Biochemist: Which surface of the target, an RHS repeat protein from Enterobacteriaceae, does this 91-residue minibinder cover?

Target: THRYHYDSQHRLVHYTRTQYEEPLVESRYLYDPLGRRVAKRVWRRERDLTGWMSLSRKPQVTWYGWDGDRLTTIQNDRSRIQTIYQPGSFTPLIRVETATGELAKTQRRSLADALQQSGGEDGGSVG

Starting binder: GLTVTVFVDSDGRLSFRIEDDEGPRVVDVSSFSAAARRIVRRLARVIGSESFRVTLPASRERRPRAIRALARSPNRALRLIGRLLALELAQ

Predicted starting complex, target first:
Amino acid sequence: THRYHYDSQHRLVHYTRTQYEEPLVESRYLYDPLGRRVAKRVWRRERDLTGWMSLSRKPQVTWYGWDGDRLTTIQNDRSRIQTIYQPGSFTPLIRVETATGELAKTQRRSLADALQQSGGEDGGSVG
Amino acid sequence: GLTVTVFVDSDGRLSFRIEDDEGPRVVDVSSFSAAARRIVRRLARVIGSESFRVTLPASRERRPRAIRALARSPNRALRLIGRLLALELAQ
């Protein structure tokens, strides 16, 4: 069962997913005075050490950054995605993903594995 | 597009990797010019434990504009990456 709640301005502020009366996911959304989404908090079902299933105690938080009507930043505690746009345009020019901690280690390891399989010693050419 | 991945490996050395239509490859930074290698050393101190994946336009006409914009970023690591790309890729 999916449940959606909206504020008086028709913006999604709360979402829950329940299966067999057990909560699976809960999300809450925050907006600035211009109606742009600035944060999302998500609690997901997880198993604790005793085997009980419940929503996590701490949410996963995603922050959103804006320059006017253009979305420039999506960030959580593991990574940040930045978009740099062509001047005066909604056309993306550069996308930058920055990762830290365990996610950064995983990304480096996965790339190394792919290069090892492909024989990735070609010395780097430019296009 | 053209994707560039930059991070500091376990030996403390900068890893500079490129992925395009022909697949991923590692760039040997020891083959860079002396000026570029100076940027590499500075970048290795700035990045720390972060990993950067930068996607540039595939178009050779738009890529120089993107590299210049990157080199003017308020973020120090991105500025250095942009300057390095300007020396070694955008020709």
């Amino acid at each position: 069962t999916h449940r959606y709640h909206y504020d008086s301005q028709h913006r999604l502020v709360h979402y829950t997913r329940t299966q067999y009366e057990e909560p699976l996911v809960e999300s809450r959304y925050l907006y600035d005075p211009l109606g742009r989404r600035v944060a999302k908090r998500v609690w997901r079902r997880e198993r604790d050490l005793t085997g009980w299933m419940s929503l996590s105690r701490k949410p996963q938080v995603t922050w959103y950054g804006w320059d006017g009507d253009r979305l420039t930043t999506i960030q959580n505690d593991r990574s940040r995605i930045q978009t740099i746009y062509q001047p005066g345009s909604f056309t993306p020019l550069i996308r930058v993903e920055t990762a830290t901690g365990e996610l950064a280690k995983t990304q480096r390891r996965s790339l190394a594995d792919a290069l090892q399989q492909s024989g990735g010693e070609d010395g780097g050419s430019v296009g | 597009g053209l994707t560039v991945t930059v991070f500091v490996d376990s030996d403390g050395r900068l890893s500079f990797r490129i992925e395009d239509d022909e697949g991923p490859r590692v760039v040997d930074v020891s083959s860079f010019s002396a000026a570029a290698r100076r940027i590499v050393r500075r970048l290795a101190r700035v990045i720390g434990s972060e990993s950067f994946r930068v996607t540039l336009p595939a178009s050779r006409e738009r890529r120089p504009r993107a590299i210049r914009a990157l080199a003017r970023s308020p973020n120090r690591a991105l500025r250095l990456i942009g300057r390095l790309l300007a020396l070694e890729l955008a020709q």

Structural biologist: Mainly the target strand from Leu93 to Ala99. The binder's fourth strand pairs with its backbone, while two binder helices cover its hydrophobic side chains. All structures and binding effects here, however plausible, are computed rather than measured.

Biochemist: The first step is Arg25Gln with Leu70Tyr. Binder Arg25, in strand three, has no steady contact; Leu70, in helix two, grazes target Ile94. Would this hurt the grip?

Structural biologist: Yes, predicted binding weakens greatly, with no reliable pose. Tyrosine may be too bulky, though neither mutation is isolated. The starting design remains our baseline.

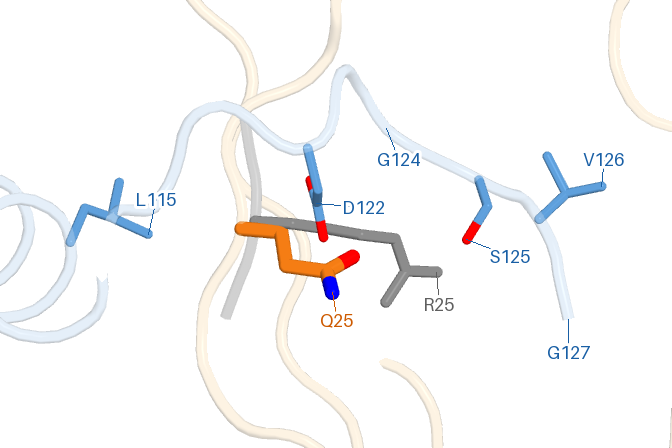
Arg25Gln overlaid on the earlier pose near target Leu115 and Asp122, with the old side chain gray, the new orange and target residues blue. Here and below, any dashes link polar atoms that lie close in one sampled model; only those that persist from model to model count as bonds in the text.

Biochemist: In strand four, binder Ser51 pairs with target Ala99's backbone, and Phe52 rests on target Thr98. Is Ser51Val with Phe52His better, worse or a tie?

Structural biologist: Better, by prediction, so both enter the baseline. Val51 keeps the pairing and packs against Ala104 and Arg108 in a target helix, while His52 adds a hydrogen bond to Thr98. Binder Phe7, Arg17 and Ser49 also engage that helix, though Leu56 loses target Ile94. The broader interface probably helps, but either mutation could be responsible.

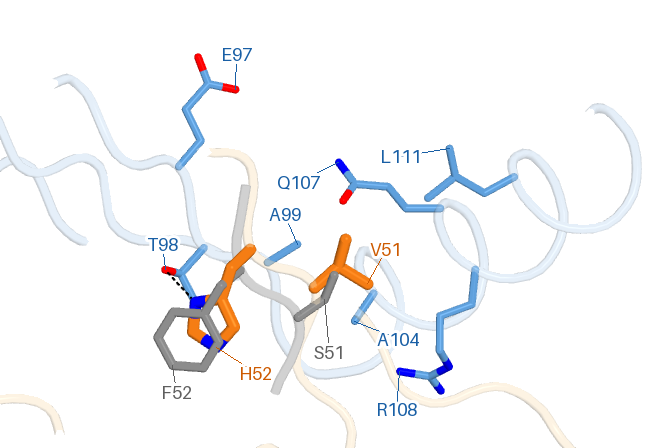
Ser51Val and Phe52His beside target Thr98, Ala99, Ala104 and Arg108.

Biochemist: Val51Ala trims that valine, and Pro57Ala replaces a loop proline lying against target Leu93. Is this a poorer binder than the baseline?

Structural biologist: Yes, it is predicted to be poorer. Ala57 gains a backbone hydrogen bond to Leu93, but Ala51, Phe7 and Arg17 lose contacts with the target helix. Alanine seems too short to reach it.

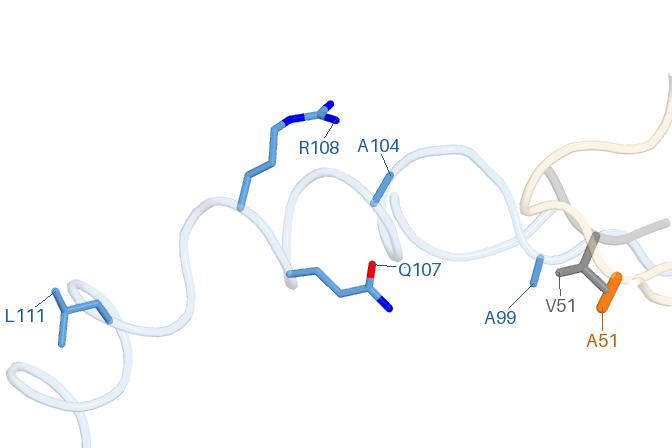
Val51Ala beside target Ala99, Ala104 and Arg108.

Biochemist: In the loop before strand four, binder Ser49's backbone bonds to target Arg108, and Glu50 touches target Thr98 and Thr100. My colleague expects Ser49Val with Glu50Leu to bind more poorly. Do you agree?

Structural biologist: The prediction does. Those contacts survive, but binder Arg17 loses its hydrogen bond to target Leu111. The local contacts offer no clear explanation.

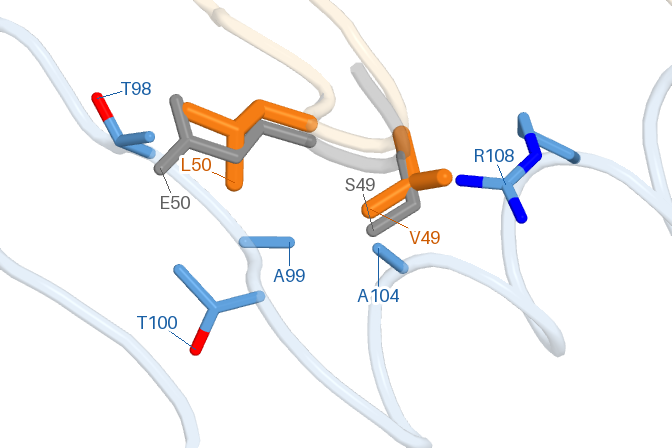
Ser49Val and Glu50Leu near target Thr98, Thr100 and Arg108.

Biochemist: Val51Asn changes the valine against the target helix; Ala69Gly changes a helix-two residue skimming target Ile84, Leu93 and Ile94. Would binding suffer?

Structural biologist: Yes, severely in the model, and no dependable pose emerges. Polar asparagine may suit the packing site badly, and glycine may loosen the binder's helix.

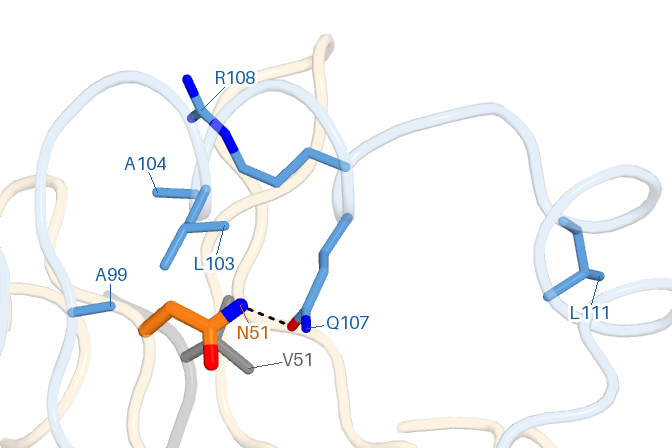
Val51Asn with target Ala99, Ala104 and Arg108.

Biochemist: Binder Ala66, in helix two, sits against target Leu93 and Ile94, while loop residue Asn75 brushes target Arg80. How would you tag Ala66Gly with Asn75Asp: better, worse or tie?

Structural biologist: Better, as computed, and both join the baseline. Gly66 makes only light contact, and Asp75 hydrogen-bonds to target Gln82. Binder Glu50 gains a salt bridge to target Arg80, Arg65 bonds to target Gln86, and Leu70 reaches target Ile84, although Arg17 loses its hydrogen bond. Removing the methyl may let the helix settle differently, but the aspartate could matter as much.

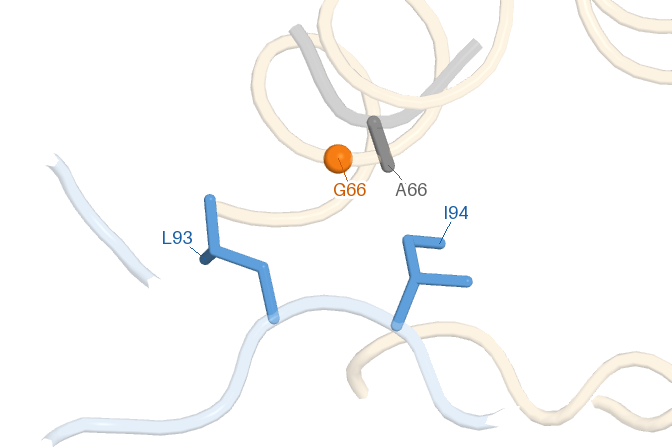
Ala66Gly beside target Leu93 and Ile94.

Biochemist: Val51Phe and Pro57Tyr put aromatic rings where the binder meets the target helix and target Leu93, respectively. Is that a poorer binder?

Structural biologist: Yes, predicted binding falls. Phe51 adds target Gln107 and Leu111, and Tyr57 spreads across target Pro92 to Arg95. However, binder Glu50 loses its salt bridge as Asp75 takes up Arg80, and Arg65 loses target Gln86 and Leu93. The extra bulk may displace more useful interactions.

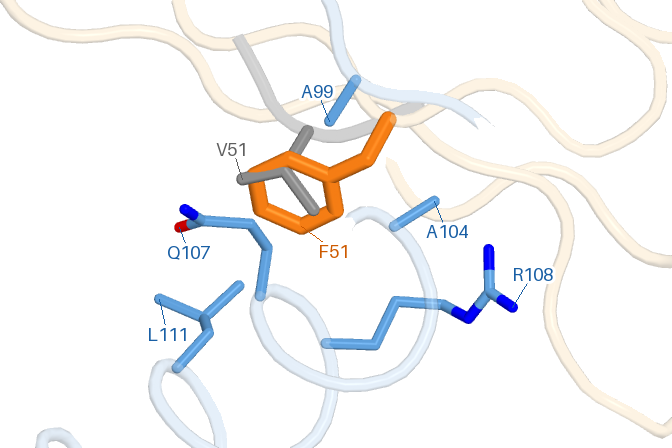
Val51Phe among target Ala104, Gln107, Arg108 and Leu111.

Biochemist: Binder Val54, in strand four, covers target Val96, and Leu70 covers target Ile84 and Ile94. Is my colleague justified in expecting weaker binding from Val54Leu with Leu70Ala?

Structural biologist: Yes, it is predicted to be far weaker, without a trustworthy pose. Leucine may crowd the paired strands while alanine leaves a hydrophobic gap.

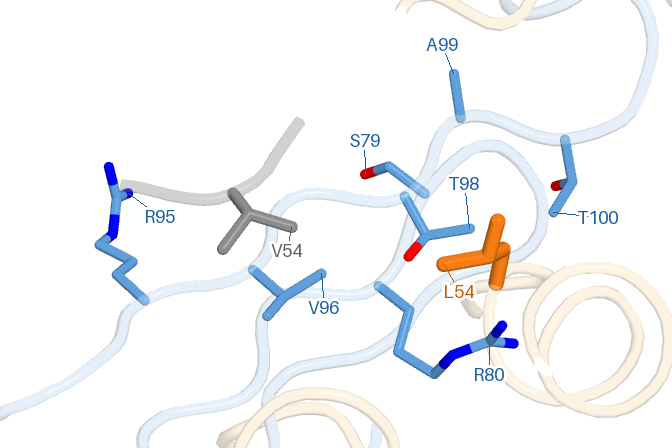
Val54Leu overlaid on the earlier pose near target Arg80 and Val96.

Biochemist: Next come Ser49Asp and Arg53His. Binder Ser49 bonds to target Arg108; Arg53, in strand four, has backbone pairing and a salt bridge with target Glu97. Would the grip loosen?

Structural biologist: No, predicted binding holds about steady, and the baseline stays. Both backbone interactions persist. His53 trades the salt bridge for packing against target Glu97 and Gln107 and a hydrogen bond to Gln107, which may compensate.

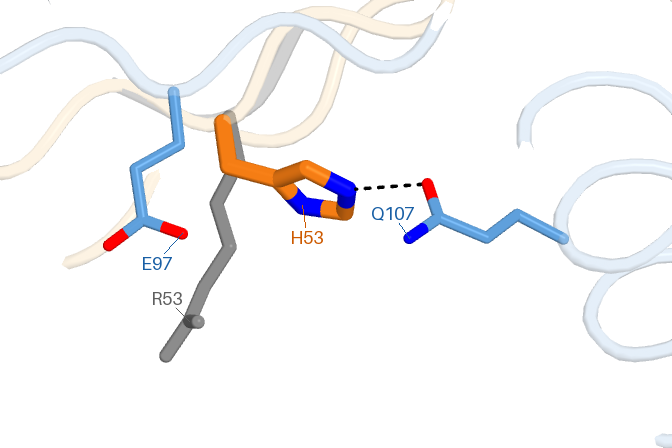
Arg53His beside target Glu97 and Gln107.

Biochemist: Glu50Pro replaces target Arg80's salt-bridge partner, and Pro57Tyr again changes the contact with target Leu93. Better, worse or tie?

Structural biologist: Far worse in the prediction. The pose shifts, Pro50 only grazes target Ala99, and binder Leu70 and Asp75 lose target Ile84 and Gln82, despite Tyr57's broad packing. Proline removes the charge and may distort the entry into strand four.

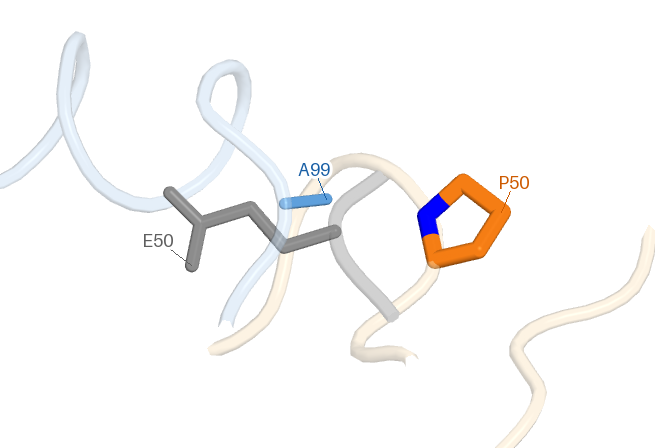
Glu50Pro near target Ala99, with the old binder overlaid on the new pose.

Biochemist: Glu50Gln with Asp75Ala neutralizes the acids contacting target Arg80 and Gln82. Is this binder poorer than the baseline?

Structural biologist: Yes, much poorer by prediction, with no convincing placement. Glutamine cannot form the salt bridge, and alanine's side chain cannot hydrogen-bond, so either loss could matter.

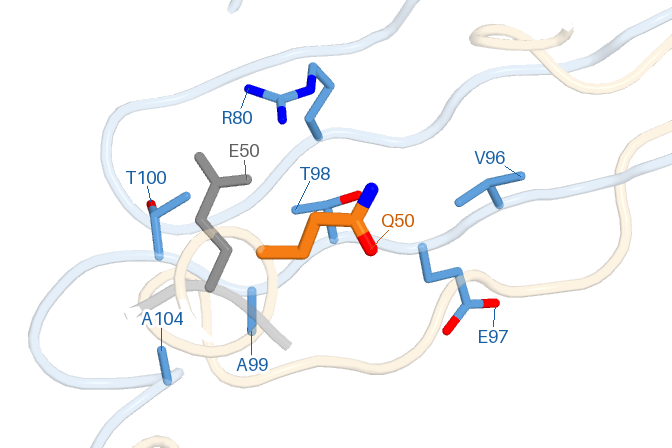
Glu50Gln overlaid on the earlier pose near target Arg80, Thr98 and Thr100.

Biochemist: In helix two, binder Arg62 leans on target Leu93, and Gly66 skims target Leu93 and Ile94. My colleague suspects Arg62Met with Gly66Ser weakens binding. Your opinion?

Structural biologist: Modelled binding is indeed weaker. Ser66 bonds to Leu93's backbone and touches Ile94, but Met62 makes little contact, and binder Pro57, Arg65 and Leu70 lose target Leu93, Gln86 and Ile84, respectively. A side chain at 66 may nudge the helix out of place.

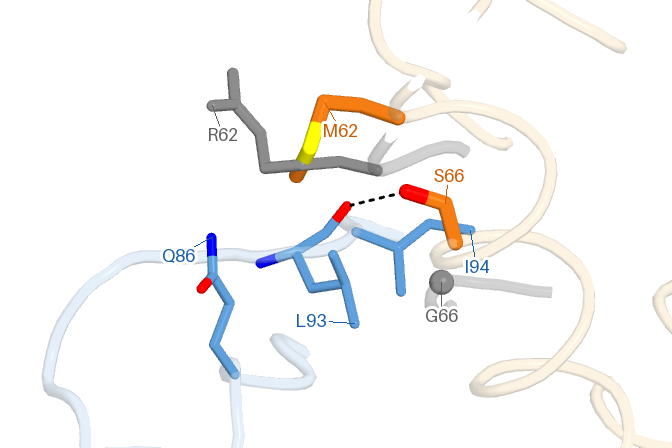
Arg62Met and Gly66Ser near target Gln86, Leu93 and Ile94.

Biochemist: Val51Met and Leu70Trp enlarge the residues facing the target helix and target Ile84 and Ile94. Would that hurt?

Structural biologist: Yes, computed binding drops sharply, leaving the pose uncertain. One or both sites are probably overfilled.

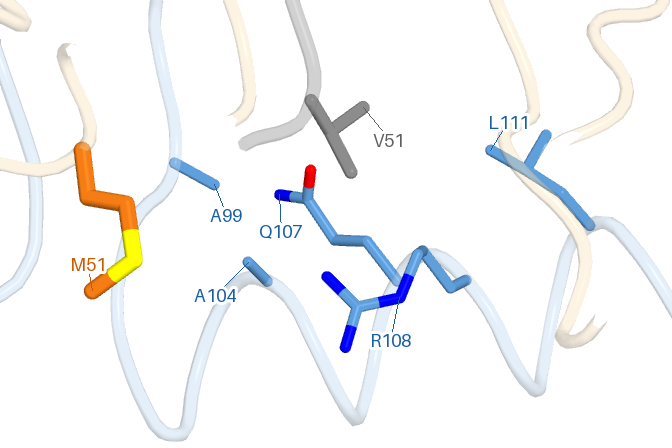
Val51Met overlaid on the earlier pose near target Ala104 and Arg108.

Biochemist: This step pairs Glu50Pro with Asp75Asn, changing the loop residues that bond to target Arg80 and Gln82. Better, worse or tie?

Structural biologist: Far worse, as predicted. In a shifted pose, Pro50 merely brushes target Thr98 and Ala99, and Asn75 has no lasting contact. Binder Arg65 and Leu70 also lose target Gln86 and Ile84. Both Pro50 variants shift, which casts suspicion on the proline, though each carries another mutation.

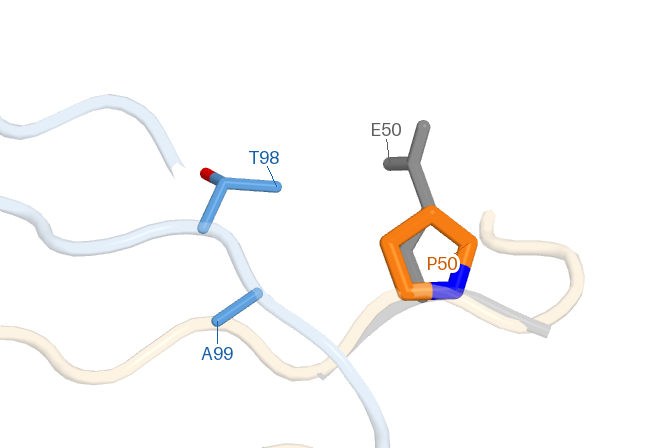
Glu50Pro near target Thr98 and Ala99, with the old binder overlaid on the new pose.

Biochemist: Binder Val51 meets target Ala104 and Arg108, and Leu70 meets target Ile84 and Ile94. Does Val51Gln with Leu70Ile make a poorer binder?

Structural biologist: Yes, far poorer, as modelled. The binder adopts a different pose, with Gln51 at target Thr1 and His2 and Ile70 lacking a steady partner. Glutamine's polarity or isoleucine's branching may disfavor the original site.

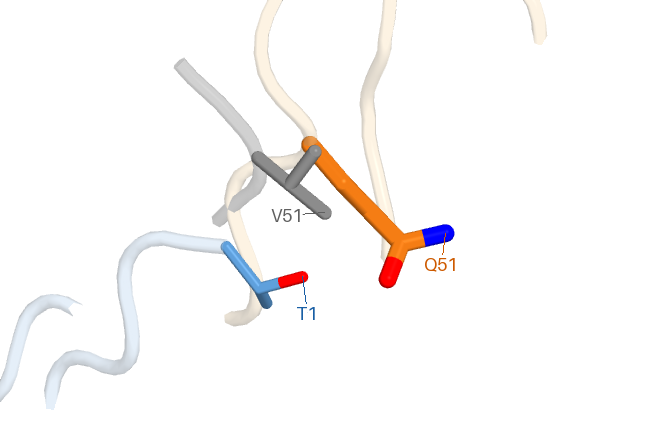
Val51Gln near target Thr1, with the old binder overlaid on the new pose.

Biochemist: Binder Arg17, in strand two, lies against target Leu111, and Asp75 bonds to target Gln82. My colleague thinks Arg17Gln with Asp75Glu binds less well. Is that so?

Structural biologist: Yes, predicted binding is much weaker, and the pose is unresolved. Glutamate keeps the charge but may be too long for the Gln82 contact, while glutamine may cover Leu111 less well.

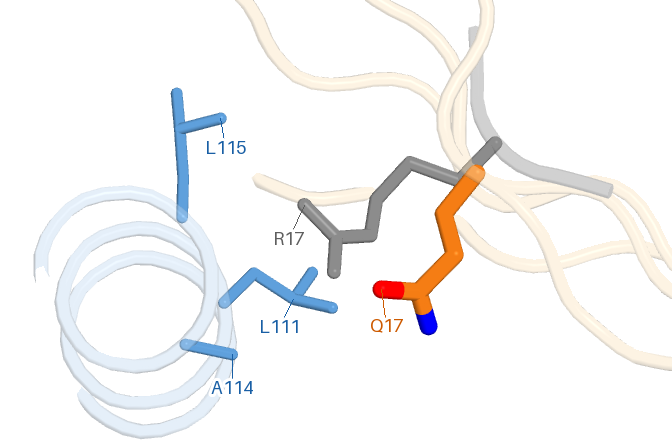
Arg17Gln overlaid on the earlier pose near target Leu111, Ala114 and Leu115.

Biochemist: Which design comes out best overall?

Structural biologist: The baseline carrying Ser51Val, Phe52His, Ala66Gly and Asn75Asp. It is predicted to bind far better than the start, with a confidently modelled interface.

Final binder: GLTVTVFVDSDGRLSFRIEDDEGPRVVDVSSFSAAARRIVRRLARVIGSEVHRVTLPASRERRPRGIRALARSPDRALRLIGRLLALELAQ

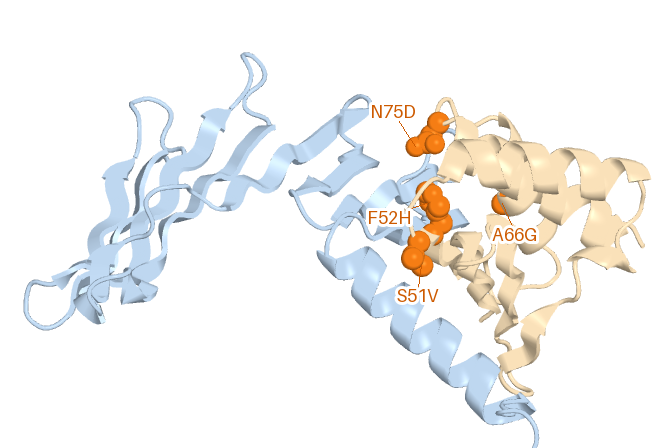
The final complex, with the target pale blue, the binder pale orange and side chains that differ from the start as orange spheres.

Biochemist: So what does this target want from a binder?

Structural biologist: The predictions favor backbone pairing from binder positions 51, 53 and 55 to target Ala99, Glu97 and Arg95. Around that, they favor modest hydrophobic side chains: Val51 against the target helix, Val54 on target Val96, and Leu70 on target Ile84 and Ile94, with tiny Gly66 nearby. Polar contacts complete the fit, with binder Glu50, His52, Arg65 and Asp75 meeting target Arg80, Thr98, Gln86 and Gln82, respectively. Positions 49 and 53 appear more tolerant.

Because the mutations come in pairs, individual preferences remain inferences. Still, the predictions argue against proline at 50, shrinking or enlarging 51 and 70, polar residues at 51, and neutralizing the acids at 50 and 75.